Q: The target is Stage II sporulation protein AA (anti-sigma F factor antagonist) from Streptomycetaceae: MDLHEDGGLRIVRAEAELDWERSQAFAERIREAARADGARVVVDLSAAVFADSSTLHVLLEARRELADRGGRLVLAGPLGAGIRRLFDLTMTSGHFEFAADTAAARHALENGPPDHLAEREPRSPET

The starting nanobody, numbered sequentially along its chain, is: QVQLVESGGGSVQAGGSLRLSCAASGYTEDVDLMAWFRQAPGKGDERVAVIVPDIGISNYADSVKGRFTISQDNAKNTVYLQMNSLKPEDTALYYCASKNLSGTEPGPWNWGQGTQVTVSS

Predicted structure:
Amino acid sequence: MDLHEDGGLRIVRAEAELDWERSQAFAERIREAARADGARVVVDLSAAVFADSSTLHVLLEARRELADRGGRLVLAGPLGAGIRRLFDLTMTSGHFEFAADTAAARHALENGPPDHLAEREPRSPET
Amino acid sequence: QVQLVESGGGSVQAGGSLRLSCAASGYTEDVDLMAWFRQAPGKGDERVAVIVPDIGISNYADSVKGRFTISQDNAKNTVYLQMNSLKPEDTALYYCASKNLSGTEPGPWNWGQGTQVTVSS
């Protein structure tokens, strides 16, 4: 699928086990997907059964970098118990937008808050 | 095994501040996450703050966000909870906990004994 024709939507699928080395490769795939300003990235976590704090770091950095460039990040489930537990233990669920699956994630990105609201409220004096 | 000792509790008027400390000893290299919990009278436990030092994050329950700050002193194996703008609802036994996140399953919580915080109107 050509994600550029879908308004820049990209899907990055996580591997089943995200140890330190796999988290770094995962980060590079996300960074590549997030390269364009305004990029819309879905991270599909449905295959992931294990992740550690390295994976969480990668996801938090991706959210920050996308937000800085006017983009969005959606984490697609269904989430395995181990992955859900990582978010619960670190209290980081509120940092992310979640969708039940990749189809729901696409729908959210097509119908979510318009980037234009952010553009209509500039950061200088009227922000 | 990790041993946790809390201190800094006490009584304060609403609007006041307190700073809790949690000193960790033992196998502290196995600690990936430190948290503060509280148990108010007649209520269940609430996790109010967490810190994951290796990735430089801290997070808070909505009930304390903007008022409480968790921090760590790297040299002292000590985690702090700065509590500002205290409310009577913050009255609780506060205890710290640690957890190992390495491996395929998180380790068990290691619990401190707690320190009492009482906030009067």
């Amino acid at each position: 699928m050509d994600l550029h024709e879908d308004g820049g939507l990209r899907i990055v699928r996580a591997e089943a086990e995200l140890d330190w080395e796999r988290s770094q490769a995962f980060a590079e795939r996300i960074r590549e997907a997030a390269r364009a300003d305004g990029a819309r990235v879905v991270v599909d976590l449905s295959a992931a059964v294990f992740a550690d704090s390295s994976t969480l770091h990668v996801l938090l950095e991706a959210r920050r970098e996308l937000a800085d460039r006017g983009g969005r990040l959606v984490l697609a489930g269904p989430l395995g118990a181990g992955i859900r537990r990582l978010f619960d233990l670190t209290m980081t669920s509120g940092h992310f937008e979640f969708a039940a699956d990749t189809a729901a994630a696409r729908h959210a990105l097509e119908n979510g808050p318009p980037d234009h609201l952010a553009e209509r409220e500039p950061r200088s004096p009227e922000t | 095994q990790v041993q946790l000792v809390e201190s800094g509790g006490g009584s304060v008027q609403a609007g006041g501040s307190l700073r809790l400390s949690c000193a960790a000893s033992g196998y502290t290299e196995d600690v990936d996450l430190m948290a503060w919990f509280r148990q108010a009278p007649g209520k269940g436990d609430e996790r109010v703050a967490v810190i994951v030092p290796d990735i430089g994050i801290s997070n808070y329950a909505d009930s304390v966000k903007g008022r409480f700050t968790i921090s760590q002193d790297n040299a002292k194996n000590t985690v702090y909870l700065q509590m500002n703008s205290l409310k009577p609802e913050d009255t609780a036994l506060y205890y710290c906990a640690s957890k190992n996140l390495s491996g395929t399953e998180p380790g068990p919580w290691n619990w401190g004994q707690g320190t009492q915080v009482t906030v009067s109107s």

A: All structures and binding effects here are computed, and only experiments could confirm them.

Q: What does V50Y do in the binder's CDR2?

A: It is predicted to bind far worse. V50 rests against the target's T90 and M91, and with tyrosine the model finds no reliable arrangement of the complex. The ring may be too bulky for this spot.

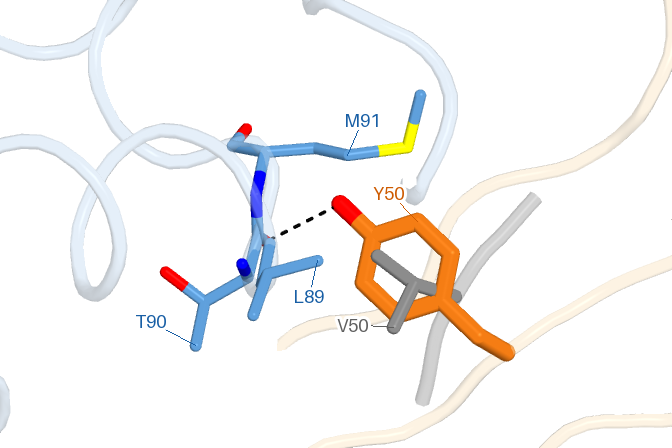
V50Y near target L89, T90 and M91, with the old side chain gray, the new one orange and target residues blue. Only one of the repeated predictions is pictured each time, with dashes for its possible hydrogen bonds; a bond that most other predictions lack is treated as absent in the text.

Q: And V50Q?

A: It is inferior by the score, again without a dependable pose. Both replacements are longer and more polar than valine, which suggests that target T90 and M91 suit a compact, nonpolar partner.

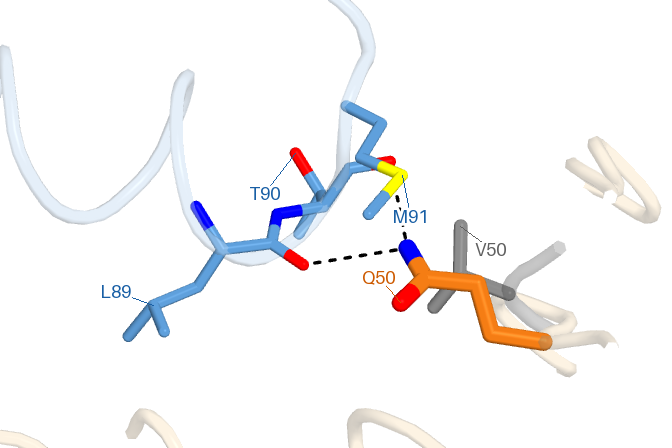
V50Q beside target L89, T90 and M91.

Q: What about L101T in CDR3?

A: Binding is less likely, by the model. L101 only grazes target L89 and T90, yet threonine leaves the placement uncertain. So light a contact hardly explains this, though the leucine may help shape the loop.

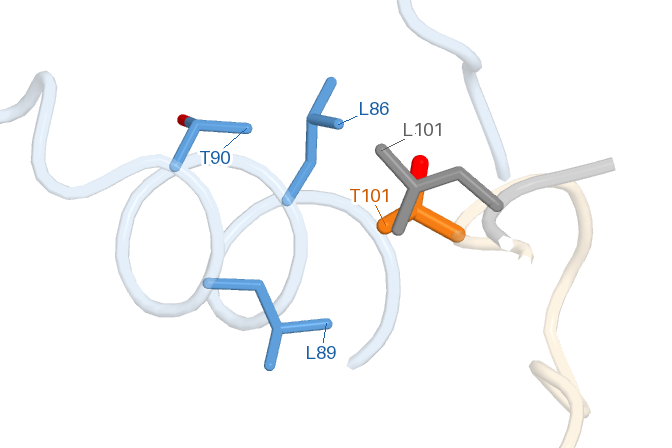
L101T with target L86, L89 and T90.

Q: How does G103N fare, in the same loop?

A: It is predicted to bind better and becomes the template. Glycine just brushes target F50, whereas asparagine hydrogen-bonds to the backbone of target V49 and A51 and lies against F50 and G82. The amide plausibly anchors the loop. Binder L101 also gains contact with target T90, while binder P106 loses its contact with L89.

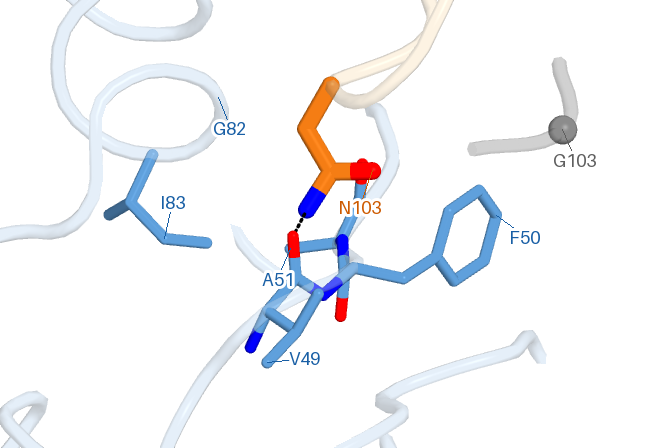
G103N, with the old binder overlaid on the new pose, near target V49, F50, A51, G82 and I83.

Q: The next step combines I55V, L101Y, N103D and P106G. What happens?

A: The result is far inferior by the score, with no trustworthy pose. In the template, I55 in CDR2 meets target S53, L56 and H57, L101 meets L86, L89 and T90, N103 makes its hydrogen bonds, and P106 meets R85. All four change together, so none can be singled out.

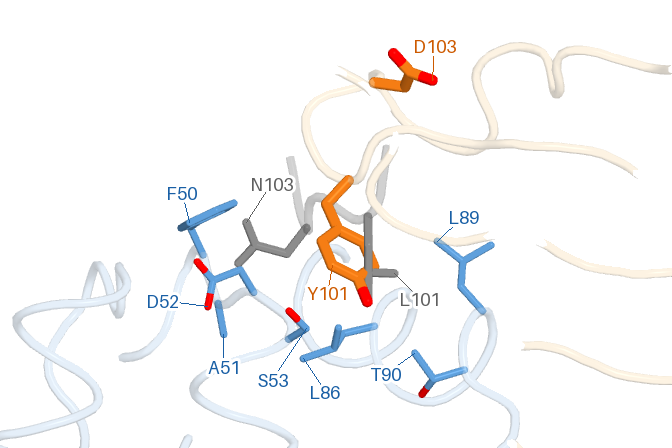
L101Y and N103D among target F50, A51, D52, S53, L86, L89 and T90.

Q: What does P106R do alone?

A: It is predicted to bind worse. Proline sits against target R85 in a helix. Arginine keeps that contact but brings two positive charges close together, so repulsion is a likely cause.

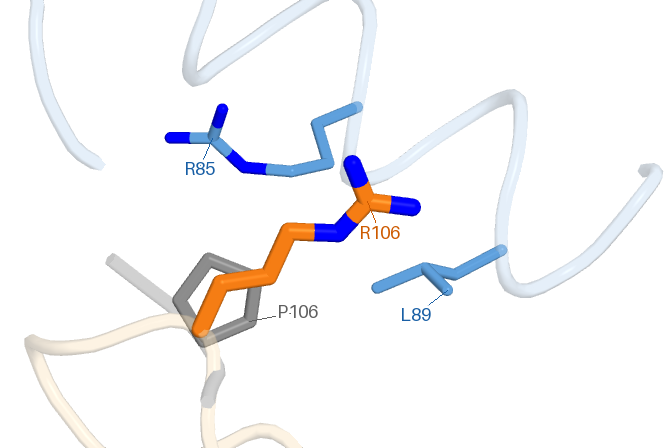
P106R next to target R85 and L89.

Q: And T104L, also in CDR3?

A: The score is about level, so the template stays. Threonine touches target F50, while leucine instead reaches G82 and L86, and its backbone hydrogen-bonds to R85. One set of contacts seems to substitute for the other.

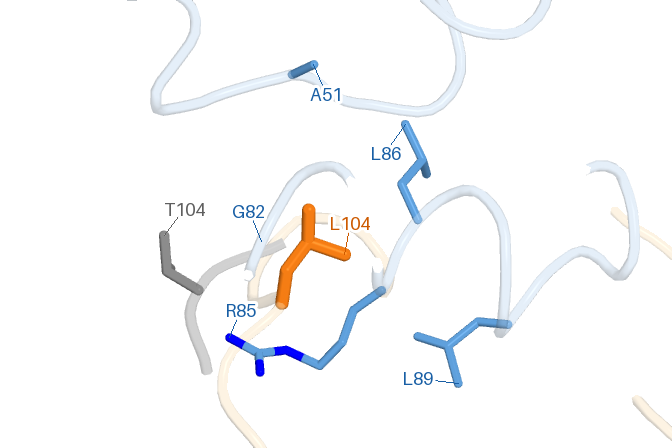
T104L, with the old binder superposed on the new pose, near target A51, G82, R85, L86 and L89.

Q: What about L33F in CDR1, together with V52I, I57L and N103D?

A: This variant is less likely to bind, by the model. F33 still meets target L89 and T90, and I52 still meets T90. L57 adds target T92 to its contact with L60, and binder N59 gains a hydrogen bond to the M91 backbone. But D103 loses the asparagine's hydrogen bonds and only skims target F50. Aspartate's side chain cannot donate such bonds, making it a suspect, though this step does not isolate it.

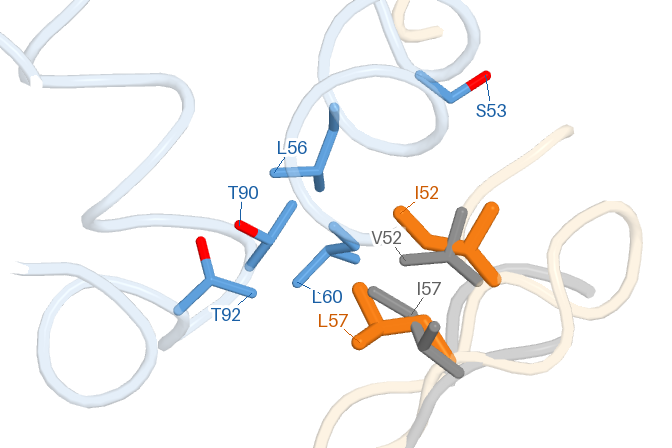
I57L and V52I with target S53, L56, L60, T90 and T92.

Q: How does S102V in CDR3 compare?

A: Predicted binding is essentially unchanged, and the mutation is not kept. Serine grazes target F50, and valine makes no lasting contact. Binder T104 trades target F50 for L86, and binder L101 loses T90, apparently at little net cost.

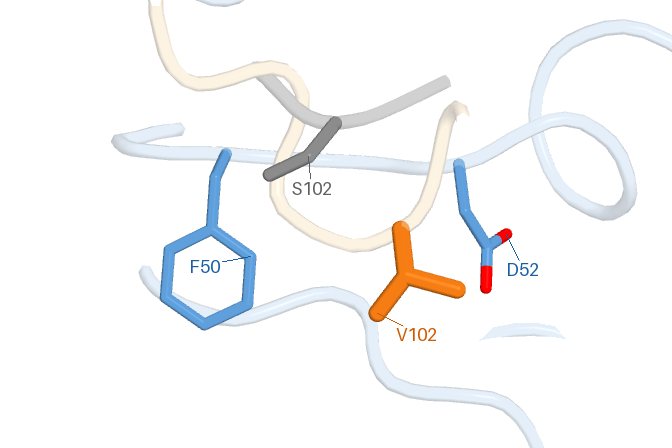
S102V near target F50 and D52.

Q: What comes of L33F, V52L, I57V and K99A?

A: They are predicted to bind far worse, and the model cannot place the binder with confidence. The original residues cover target L89 (through L33 and K99), T90 (L33 and V52) and L60 (I57). Reshaping so much of that surface may spoil the fit, but the individual effects are unknown.

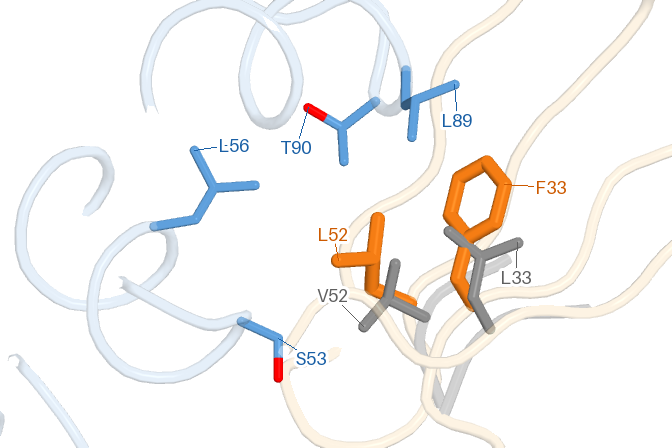
L33F and V52L beside target S53, L56, L89 and T90.

Q: And S102D?

A: It is inferior by the score. Like valine, aspartate loses the faint contact with target F50, so that loss does not explain the difference. The negative charge may be unwelcome near target D52.

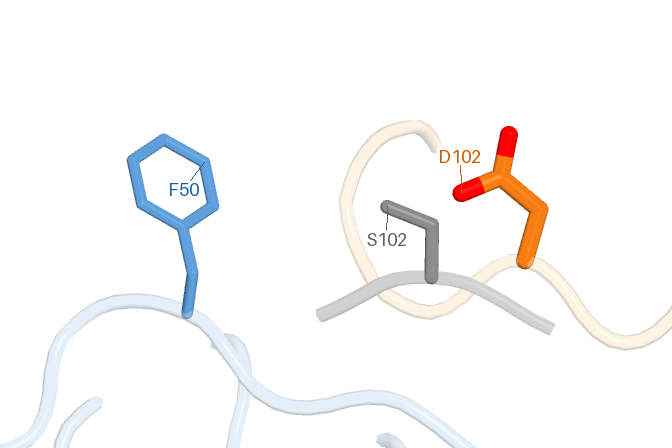
S102D with target F50.

Q: What does K99Y do in CDR3?

A: It makes binding more likely, by the model, and joins the template. Both lysine and tyrosine lie against target L89, so there is no new partner to explain the gain. A broad, uncharged ring probably covers that leucine better than a flexible, charged chain.

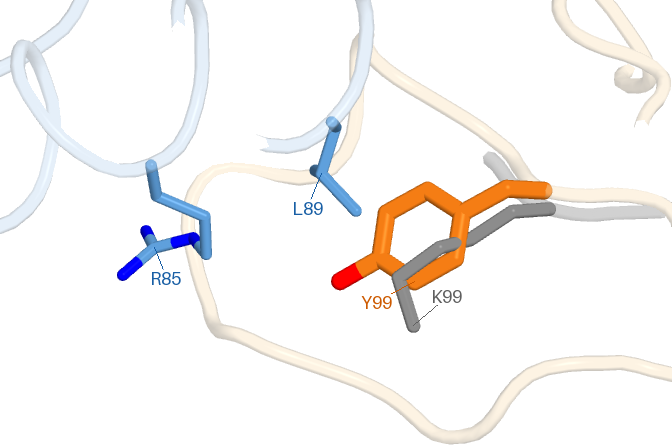
K99Y near target R85 and L89.

Q: What about E29S and D32S in CDR1, with P53I in CDR2 and P106R?

A: The combination is predicted to bind worse. Binder positions 29 and 53 make no persistent contact before or after, and position 32 loses a slight touch on target S53. R106 only brushes target R85, where proline sat against it. That agrees with P106R alone, although the other mutations may contribute.

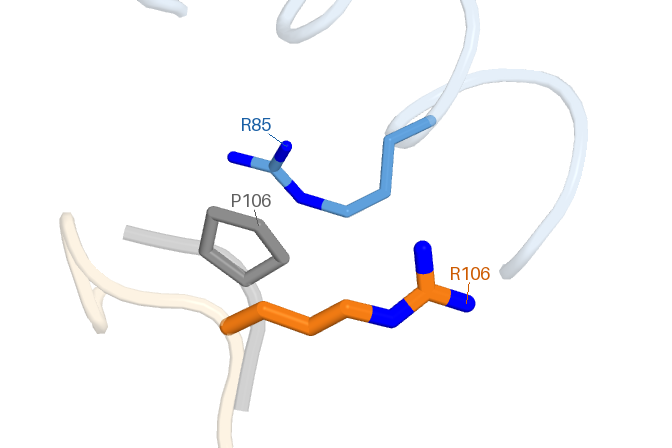
P106R alongside target R85.

Q: How do I57L, S102R, T104P and E105W fare together?

A: They are superior by the score, and all four enter the template. L57 keeps the isoleucine's contact with target L60 and adds T90 and T92. R102 grazes target F50, P104 has only light contact with F50 and R85, and position 105 stays off the target. The leucine's wider reach is the most visible gain, but I57L also appears in an earlier inferior combination, and changes in CDR3 shape or charge could matter too.

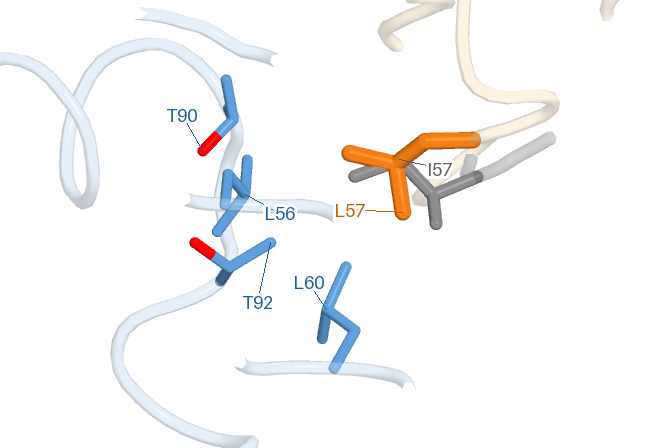
I57L with target L56, L60, T90 and T92.

Q: And L33I, N59Y, Y99L and L101I?

A: Binding is far less likely, by the model, and no convincing pose emerges. In the template, N59 in CDR2 hydrogen-bonds to target H95 and the T90 backbone and touches M91, a pattern tyrosine is unlikely to reproduce. The other three residues all meet target L89. Either disturbance could be responsible.

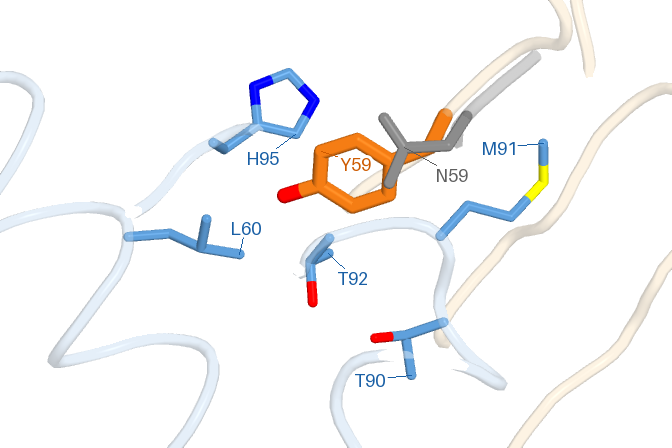
N59Y among target L60, T90, M91, T92 and H95.

Q: What does L101E do?

A: It is predicted to bind far worse. Leucine nestles against target L86 and L89, while glutamate leaves them and only skims R85. Binder L33 loses target T90 and binder P106 loses R85, although V52 gains T90. Taken with L101T, this suggests that the position needs a sizeable hydrophobic side chain.

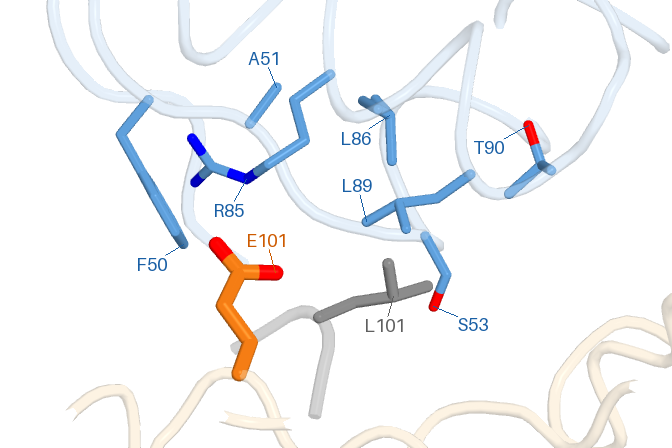
L101E near target F50, A51, S53, R85, L86, L89 and T90.

Q: Which design is best overall?

A: The template carrying I57L, K99Y, S102R, G103N, T104P and E105W is predicted to bind far better than the start, with moderate confidence in its interface. Its sequence is: QVQLVESGGGSVQAGGSLRLSCAASGYTEDVDLMAWFRQAPGKGDERVAVIVPDIGLSNYADSVKGRFTISQDNAKNTVYLQMNSLKPEDTALYYCASYNLRNPWPGPWNWGQGTQVTVSS

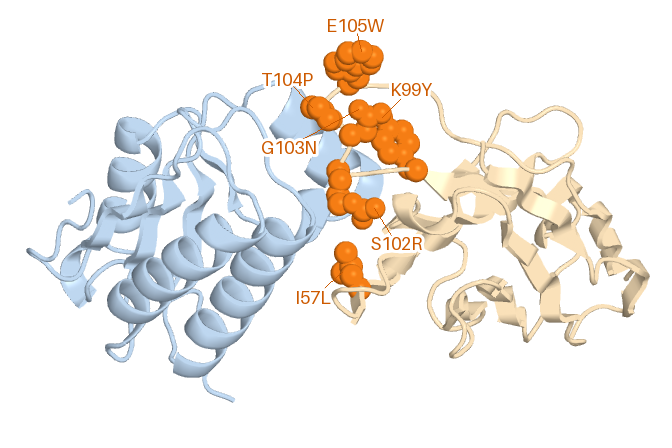
The final complex, with the target pale blue, the binder pale orange and side chains that differ from the start as orange spheres.

Q: What does this target want from a binder?

A: The predictions favor hydrophobic cover for the target's stretch from L86 to T92. Binder L33, Y99, L101 and W109 gather around target L89, with tyrosine preferred over lysine at 99 and leucine over threonine or glutamate at 101. A compact valine at binder 50 suits target T90 and M91. Aliphatic I55 and L57 cover the target helix bearing S53, L56, H57 and L60, and L57 also reaches T90 and T92.

Hydrogen bonds complete the modelled interface, from binder framework R47 to the backbone of target D88 and L89, and from binder N59 to H95 and the T90 backbone. Asparagine is favored over glycine at binder 103, although its hydrogen bonds are not among the final design's main contacts. Binder positions 102 and 104 tolerate some variety.

The predictions argue against larger, more polar residues at binder 50, negative charge at 101 or 102 and possibly 103, and arginine in place of P106, where it faces the target's R85.